Side-chain swaps in an antibody against an ACT domain-containing protein

The target is an ACT domain-containing protein from Aestuariispira: MACFSVHAKSDPGSLPRVLEPFAKRGLVPAQVHVTRDRDDNGLLQIDLQMADMDLDTATTIGRSLNQIFGIQSVLVSEKVTG

The starting antibody Fv, numbered sequentially along each chain, is: VH: QVQLQESGPGLVAPSQSLSITCTVSGFSLTRYDVNWVRQPPGKGLEWLGMIFTLGNIAYNSALKSRLSISKDNSKSQVFLKMNSLHTDDTARYYCARGRVPGFDYWGQGTTLTVSS VL: DIVLTQSPASLSASVGETVTITCRASGNIRKRLAWYQQKQGKSPQLLVYYADNLGDGVPSRFSGSGSGTQYSLKINSLQPEDFGSYYCQHFAVPPLTFGGGTKLEIK

Here is the predicted structure of the unmutated complex.
Amino acid sequence: MACFSVHAKSDPGSLPRVLEPFAKRGLVPAQVHVTRDRDDNGLLQIDLQMADMDLDTATTIGRSLNQIFGIQSVLVSEKVTG
Amino acid sequence: QVQLQESGPGLVAPSQSLSITCTVSGFSLTRYDVNWVRQPPGKGLEWLGMIFTLGNIAYNSALKSRLSISKDNSKSQVFLKMNSLHTDDTARYYCARGRVPGFDYWGQGTTLTVSS
Amino acid sequence: DIVLTQSPASLSASVGETVTITCRASGNIRKRLAWYQQKQGKSPQLLVYYADNLGDGVPSRFSGSGSGTQYSLKINSLQPEDFGSYYCQHFAVPPLTFGGGTKLEIK
């Protein structure tokens, strides 16, 4: 399972902007978790999990996400499902 | 107050395995990432890997085949395991809290010596 | 993997001087860069995050700058406590590699 850990400005448009590249590719995340950072009320933590996505594809998408306005970081990782 | 503390075996023979525990306090592992970093004597810093809040992991690709990172949120502990040790693994091992971007709190580190 | 090259590897300077340390990335890291200070025998401490934001409690004589592949840490009016080693680290894509370090010594 490929995972995207995103930190962005706490702007109402940040979450839609992160989701749009997946929607444009016809991809539906298996999970999306959004949390506002309590210690920095200017940041959102957005975690997306994608089933059946290889790491190379996820890395390519992660680079694209890093170019989005208001995104401070995007890290791609793996989750062991079993 | 935020603290991280590493504990490990100190001395290990080559070909054996390493297990280091990072115990954290002052923050929740459900809210912050934890990173592992090592530093050989007199040398620079090397990132080993990290475990994210939801349990997903990223490893240093050069070490991935030998590394395992896990955590227990309820015990506030993060675990680093490394197998097939050799003398080049001699280093001080740190855990550090992830703040984006950067590691804002570090443990004091624990020294591992790999020697016959 | 993105490689960070720090320059210089070592630097001698006097108290009161201003110094600049550079970090060059092998690919565009888009300001996903942090700077750390490590005094001898101690753990690293965060100085700068996101290329140009000071960490909590960091003196204003430290500043970071840069974009793309070129980044700098500047220390104005060096103090005795500023001598030690300095590292950059990127957060663009795992592995989150460090630069090779810069040792800052008293002249």
């Amino acid at each position: 399972m490929a995972c995207f850990s995103v930190h962005a400005k706490s702007d109402p448009g940040s979450l839609p902007r992160v989701l749009e590249p997946f929607a444009k590719r016809g991809l539906v995340p298996a999970q999306v978790h959004v949390t506002r950072d309590r210690d920095d009320n200017g940041l959102l933590q957005i975690d997306l999990q994608m089933a059946d996505m290889d790491l190379d594809t996820a890395t390519t998408i992660g680079r694209s996400l890093n170019q989005i306005f208001g995104i401070q970081s995007v890290l791609v990782s793996e989750k062991v499902t079993g | 107050q935020v603290q991280l503390q590493e504990s490990g075996p100190g001395l290990v023979a080559p070909s054996q395995s390493l297990s280091i525990t990072c115990t954290v306090s002052g923050f929740s592992l459900t809210r912050y990432d934890v990173n592992w970093v090592r530093q050989p004597p007199g040398k620079g810093l090397e990132w080993l890997g990290m475990i994210f809040t939801l349990g997903n992991i990223a490893y240093n690709s050069a070490l991935k085949s030998r590394l395992s990172i896990s955590k227990d949120n309820s015990k506030s502990q993060v675990f680093l395991k490394m197998n097939s040790l050799h003398t080049d693994d001699t280093a001080r091992y740190y855990c550090a809290r992830g703040r984006v971007p950067g590691f804002d709190y570090w443990g004091q580190g624990t020294t591992l010596t790999v020697s016959s | 993997d993105i490689v960070l090259t720090q320059s210089p590897a070592s630097l001698s300077a006097s108290v009161g001087e201003t110094v600049t340390i550079t970090c060059r990335a092998s690919g565009n890291i888009r300001k996903r860069l942090a700077w750390y200070q490590q005094k001898q025998g101690k753990s690293p401490q965060l100085l700068v995050y996101y290329a140009d934001n000071l960490g909590d409690g960091v003196p204003s004589r430290f500043s970071g700058s840069g974009s793309g592949t070129q980044y700098s840490l500047k220390i104005n009016s060096l103090q005795p406590e500023d001598f030690g080693s300095y590292y950059c680290q990127h957060f663009a894509v795992p592995p989150l590699t460090f630069g090779g370090g810069t040792k800052l010594e008293i002249k």

All structures and binding effects described here are computed predictions, not measurements.

What happens when heavy phenylalanine 52 goes to isoleucine and light arginine 30 to lysine? The phenylalanine rests against target Ser5, Leu75 and Ser77, and the arginine against target Gln67. The modelled interface deteriorates sharply, and both swaps are dropped. The variant cannot be placed reliably on the target. Losing the aromatic ring is a plausible cause, but neither swap is tested alone.

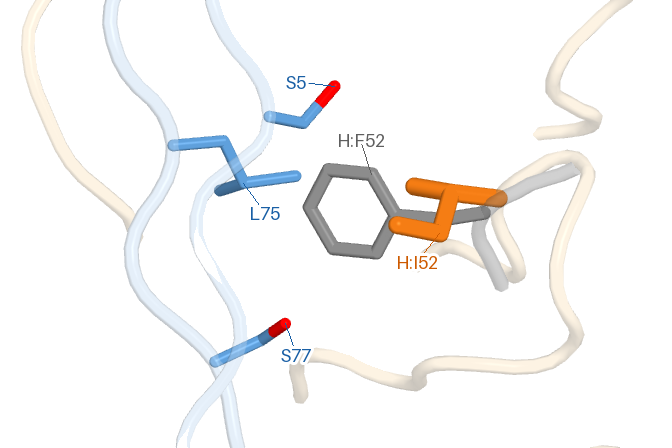
Heavy phenylalanine 52 to isoleucine, with the old side chain gray, the new one orange, and target Ser5, Leu75 and Ser77 blue. In every panel, a dashed line is a polar contact in that particular model; the discussion ignores those that don't recur across predictions.

How does heavy asparagine 56 to glutamate fare? The asparagine touches target Cys3 and hydrogen-bonds to target Ser77. The swap is predicted to be very harmful, so the starting design stays. No dependable binding arrangement emerges. Glutamate is longer, charged and unable to donate a side-chain hydrogen bond, any of which could spoil the fit.

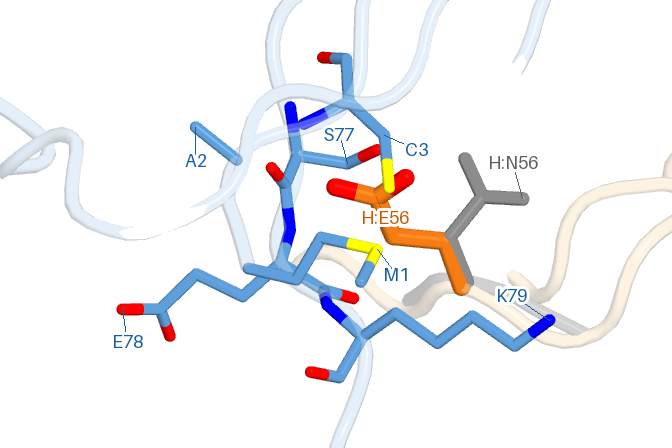
Heavy asparagine 56 to glutamate, overlaid on the earlier pose, with target Met1, Ala2, Cys3, Ser77, Glu78 and Lys79.

What about heavy tyrosine 32 to lysine, where the tyrosine only grazes target Asp37? The modelled interface improves, making this the best design so far. The lysine forms a salt bridge with target Asp37 and lies against Asp39, while the backbone of light Ala92 gains a hydrogen bond to target Asn66. A positive charge probably suits this acidic stretch better than a neutral ring.

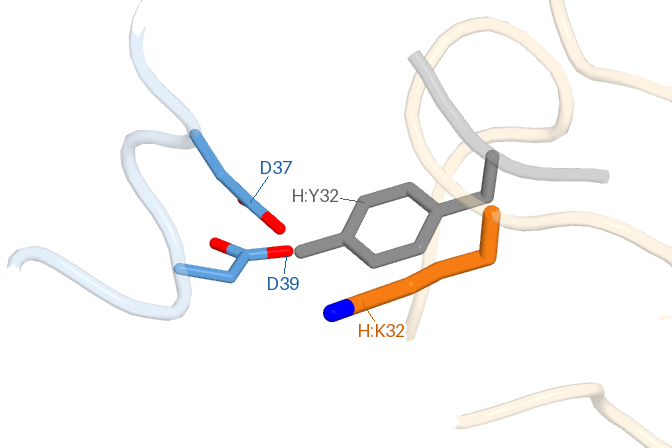
Heavy tyrosine 32 to lysine, beside target Asp37 and Asp39.

What comes of pairing heavy phenylalanine 52 to isoleucine with light tyrosine 50 to phenylalanine? Heavy Phe52 contacts target Ser5, Leu75 and Ser77, while light Tyr50 brushes target Ile71 and Gln72. The modelled interface deteriorates severely, and the pair is discarded. Again the antibody has no reliable placement. Both rounds with this isoleucine end alike, which casts suspicion on it without isolating it.

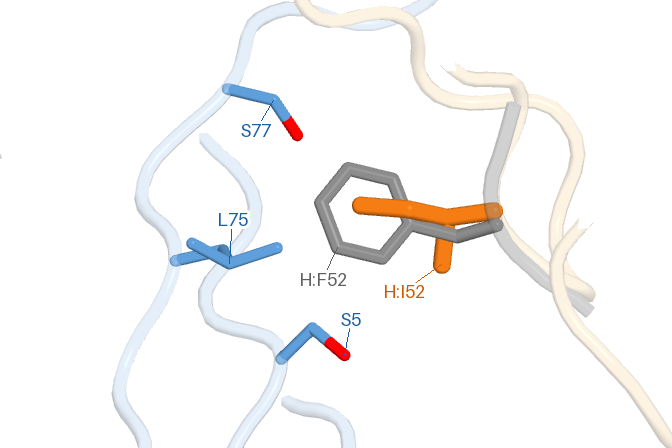
Heavy phenylalanine 52 to isoleucine, with target Ser5, Leu75 and Ser77.

How do heavy threonine 53 to arginine and light phenylalanine 91 to tyrosine work together? The threonine hydrogen-bonds to target Gln45, and the phenylalanine just reaches target Leu75. The modelled interface improves greatly, and both swaps are carried forward. Heavy Arg53 forms a salt bridge with target Asp47, hydrogen-bonds to Thr35 and lies along Gln45, while light Tyr91 meets target Ser73. The backbone of heavy Arg31 gains a hydrogen bond to target Gln45, and heavy Arg99 settles against target His7 and Ser73, though light Ala92 loses its bond. The new charge pair may matter most, but the credit cannot be divided.

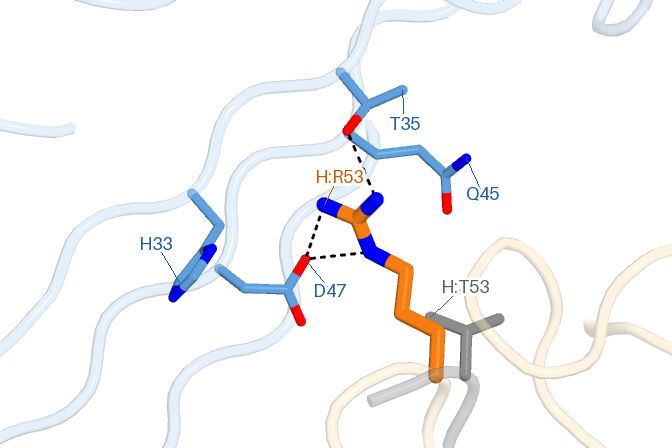
Heavy threonine 53 to arginine, among target His33, Thr35, Gln45 and Asp47.

What does light leucine 96 to serine do, given that the leucine sits against target Leu75? It is predicted to be very harmful and is rejected. Serine makes no lasting target contact, and heavy Arg99 loses its packing against target His7 and Ser73. A small polar group probably leaves a gap beside the target's hydrophobic leucine.

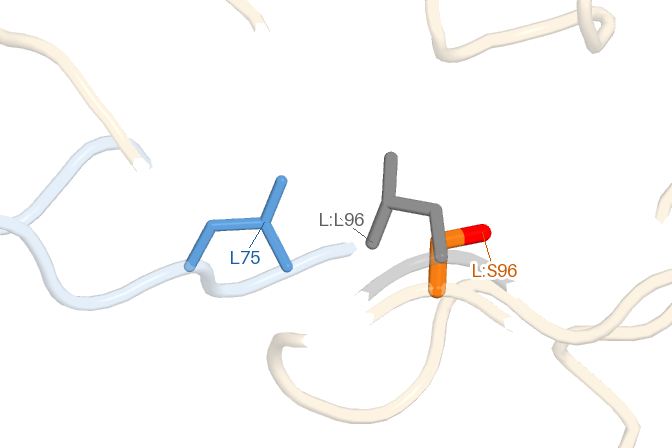
Light leucine 96 to serine, next to target Leu75.

What follows from light tyrosine 50 to histidine plus light valine 93 to histidine? The tyrosine skims target Ile71 and Gln72, and the valine skims target Leu75. The pair is predicted to be harmless, but does not displace the best design so far. Light His50 has no steady partner and light His93 only grazes target Leu75, so little seems to be at stake.

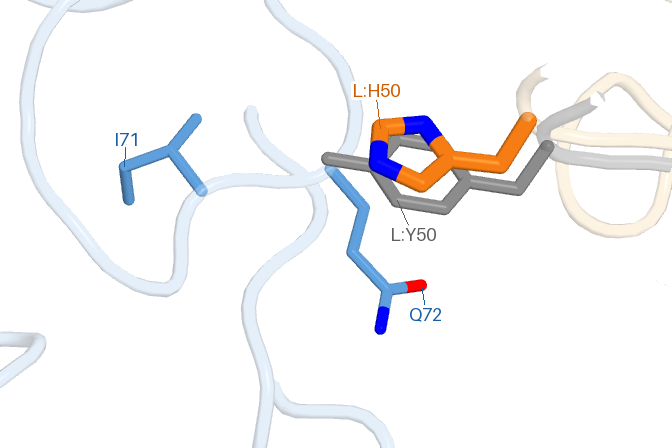
Light tyrosine 50 to histidine, near target Ile71 and Gln72.

And light arginine 30 to serine? Here the arginine hydrogen-bonds to the backbone of target Asn66 and leans on Gln67. The modelled interface holds about level, and the arginine stays. Serine keeps neither contact, while light Arg32 gains packing against target Asn66, possibly compensating.

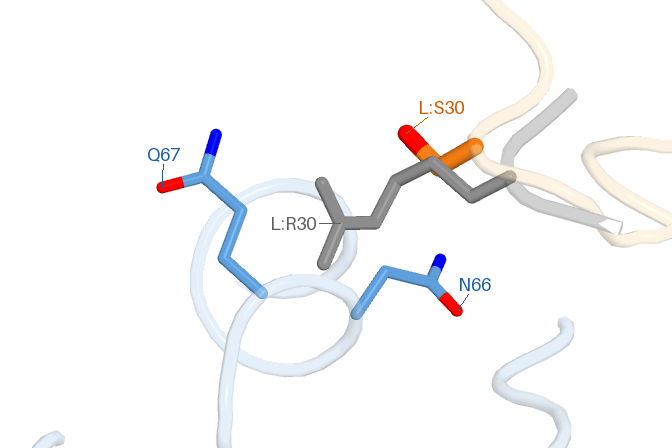
Light arginine 30 to serine, with target Asn66 and Gln67.

What is the effect of heavy arginine 31 to methionine with light arginine 32 to serine? Heavy Arg31 has a salt bridge to target Asp37 and a backbone hydrogen bond to Gln45. Light Arg32 hydrogen-bonds to the target's Asn66 side chain and the backbones of Asn66 and Ile71. The modelled interface deteriorates, so both arginines remain. Methionine keeps the backbone bond and touches target Thr35 but cannot form the bridge. Serine merely brushes target Gln72, and heavy Arg99 loses its packing against target Ser73. Either arginine's lost polar contacts could explain the decline.

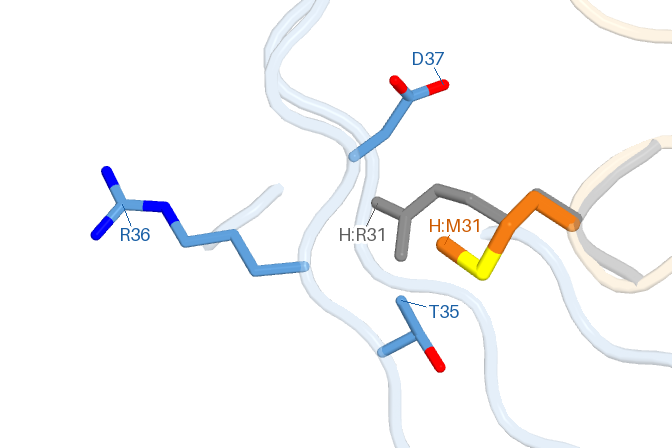
Heavy arginine 31 to methionine, beside target Thr35, Arg36 and Asp37.

How does light proline 94 to leucine turn out, where the proline rests on target Leu75? It is predicted to be helpful and joins the best design so far. Leucine touches the same residue, while packing is lost between heavy Met50 and target Leu75, heavy Phe52 and target Ser77, and heavy Arg99 and target His7. Leucine may fit the hydrophobic patch better, but the contacts alone do not explain the gain.

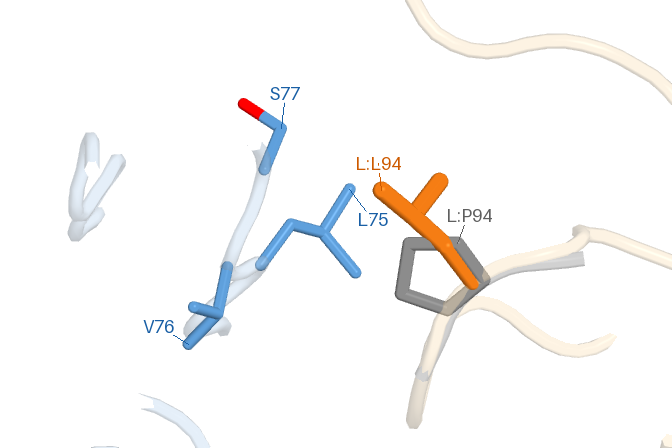
Light proline 94 to leucine, with target Leu75, Val76 and Ser77.

What if heavy valine 100 goes to proline and light tyrosine 91 to asparagine? The valine contacts target His7, Leu43 and Gln72, and the tyrosine target Ser73. The modelled interface fares about the same, and neither swap is kept. Proline retains only target His7, and asparagine grazes target Ser73 and Leu75. Heavy Arg99 gives up its hydrogen bonds to target Ser5 and takes over the salt bridge to target Asp40 from heavy Lys32, while heavy Arg31 nears the like-charged target Arg38. The contacts do not show why this costs so little.

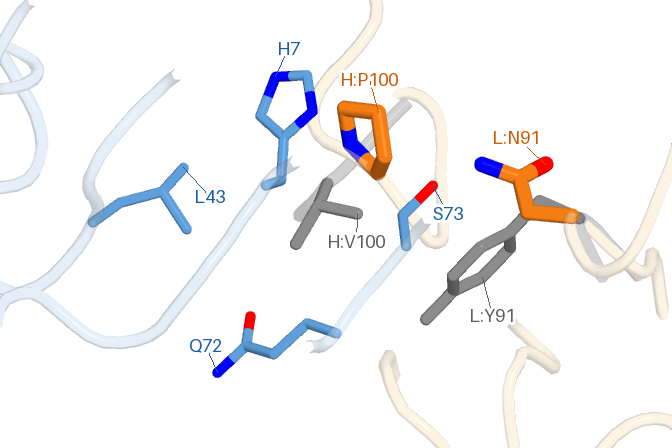
Heavy valine 100 to proline and light tyrosine 91 to asparagine, with target His7, Leu43, Gln72 and Ser73.

What does heavy isoleucine 57 to threonine bring, where the isoleucine lightly touches target Ser77 and Glu78? It is predicted to be harmless and is left aside. Threonine makes the same faint contacts, suggesting a peripheral position. Light Leu94 reaches target Ser77, and heavy Leu54 loses its backbone hydrogen bond to target Lys79.

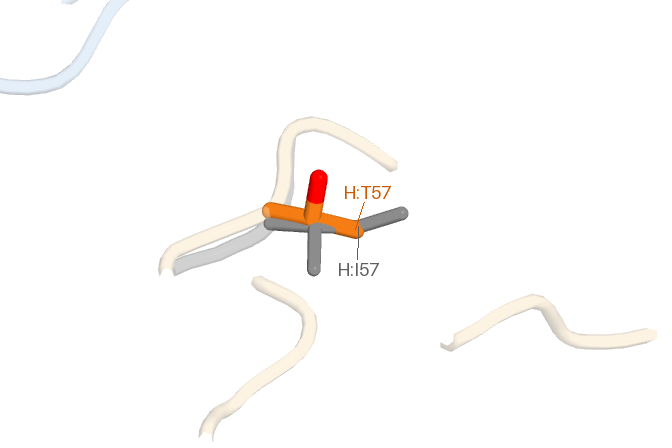
Heavy isoleucine 57 to threonine, with no target residue near enough to draw.

How about light arginine 30 to asparagine, with the arginine lying against target Gln67? The modelled interface neither improves nor deteriorates appreciably, so the swap is not adopted. Asparagine only skims that glutamine, and contacts elsewhere are both gained and lost. As with serine, the long side chain appears dispensable.

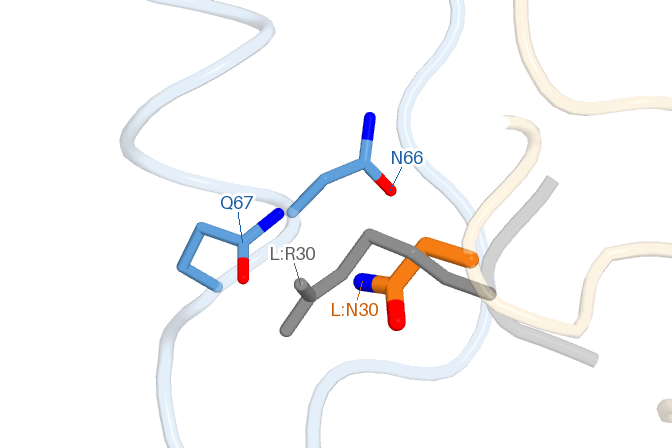
Light arginine 30 to asparagine, near target Asn66 and Gln67.

What happens when heavy arginine 99 to lysine accompanies light arginine 30 to asparagine? Heavy Arg99 hydrogen-bonds to target Ser5, His7 and Ser73 and rests on Leu75, while light Arg30 touches target Gln67. The pair is predicted to be harmless but is not kept. Lysine just reaches target His7, and asparagine target Asn66. New contacts may offset the lost bonds: heavy Arg31 forms a salt bridge with target Asp37, and heavy Arg53 engages the target's Gln45 backbone and presses against Asp47.

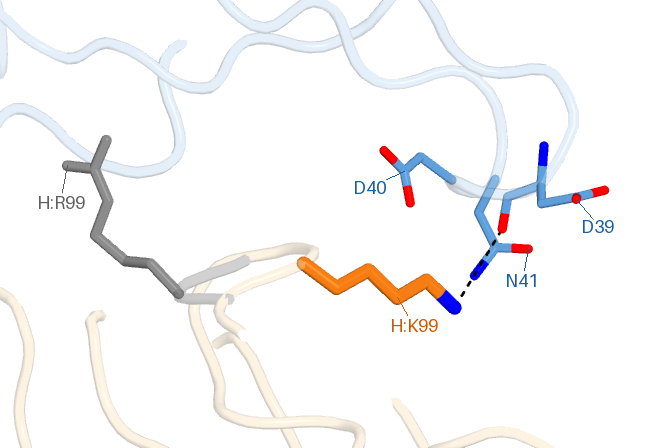
Heavy arginine 99 to lysine, with the old binder overlaid on the new pose beside target Asp39, Asp40 and Asn41.

Where do light tyrosine 50 to leucine and light valine 93 to glycine lead? The tyrosine lies against target Gln72, and the valine brushes target Leu75. The modelled interface comes out about even, and both swaps are set aside. Each replacement keeps its predecessor's contact, with scattered gains and losses along the heavy chain, so both positions seem tolerant.

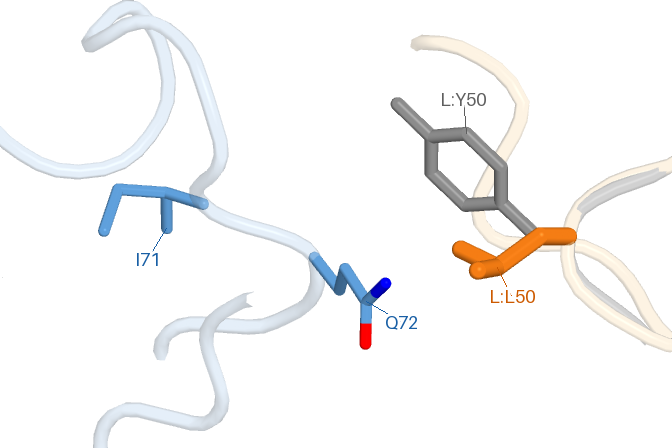
Light tyrosine 50 to leucine, beside target Ile71 and Gln72.

What results from heavy leucine 54 to threonine? The leucine contacts target His33 and Asp47, and its backbone hydrogen-bonds to target Lys79. The swap is predicted to be harmless, and leucine stays. Threonine keeps only the Asp47 contact, while heavy Arg53 shifts a hydrogen bond from target Thr35 to Gln45. Leucine's extra bulk appears unnecessary.

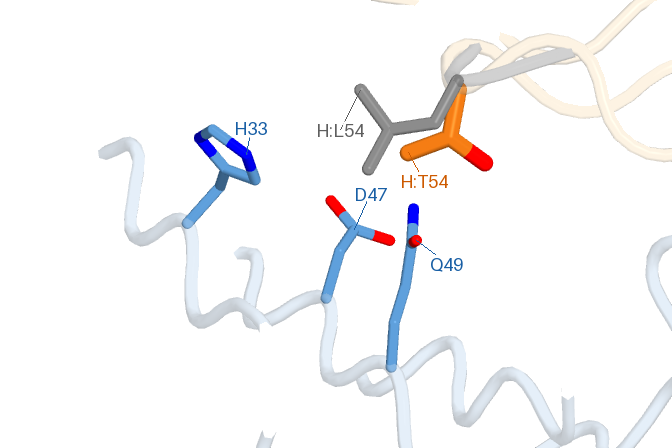
Heavy leucine 54 to threonine, among target His33, Asp47 and Gln49.

How does heavy phenylalanine 52 to tyrosine compare, with the existing ring against target Ser5 and Leu75? The modelled interface deteriorates, and phenylalanine is retained. Tyrosine touches target Ser5 but loses Leu75. Heavy Leu54 loses its bond to target Lys79, although heavy Arg99 gains packing against target His7. The added hydroxyl may push the ring off its hydrophobic partner.

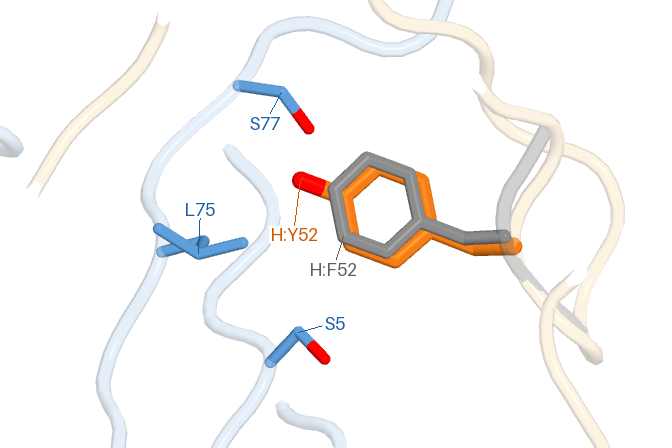
Heavy phenylalanine 52 to tyrosine, with target Ser5, Leu75 and Ser77.

The best design overall carries heavy Lys32 and Arg53 with light Tyr91 and Leu94, and its modelled interface improves greatly on the start: VH: QVQLQESGPGLVAPSQSLSITCTVSGFSLTRKDVNWVRQPPGKGLEWLGMIFRLGNIAYNSALKSRLSISKDNSKSQVFLKMNSLHTDDTARYYCARGRVPGFDYWGQGTTLTVSS VL: DIVLTQSPASLSASVGETVTITCRASGNIRKRLAWYQQKQGKSPQLLVYYADNLGDGVPSRFSGSGSGTQYSLKINSLQPEDFGSYYCQHYAVLPLTFGGGTKLEIK

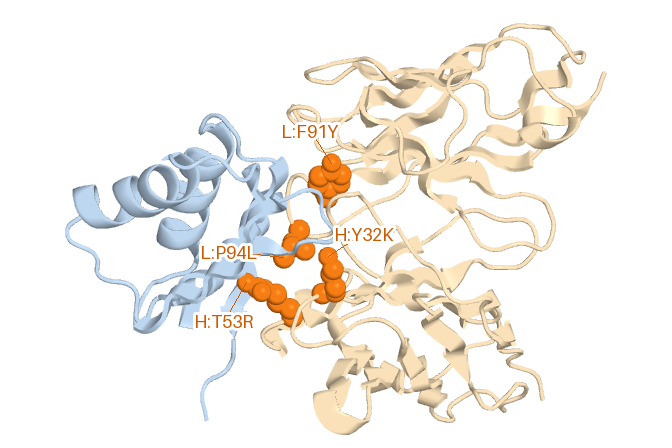
The final complex, with the target pale blue, the binder pale orange and the changed side chains as orange spheres.

What, then, does this target want? The predictions favor hydrophobic side chains around target Leu75, namely heavy Phe52 and light Leu94 and Leu96. They also favor positive charges facing its acids, with heavy Lys32 at target Asp37 and Asp40, and heavy Arg53 at target Asp47, although that arginine's gain is seen only alongside light Tyr91. The small neutral amide of heavy Asn56 suits target Ser77, and light Arg32 probably helps through hydrogen bonds to target Asn66 and Ile71.

Heavy positions 54, 57, 99 and 100 and light positions 30, 50, 91 and 93 accept some swaps with little predicted effect. The predictions argue against serine at light 96, glutamate at heavy 56, tyrosine and probably isoleucine at heavy 52, and removing heavy Arg31 and light Arg32 together.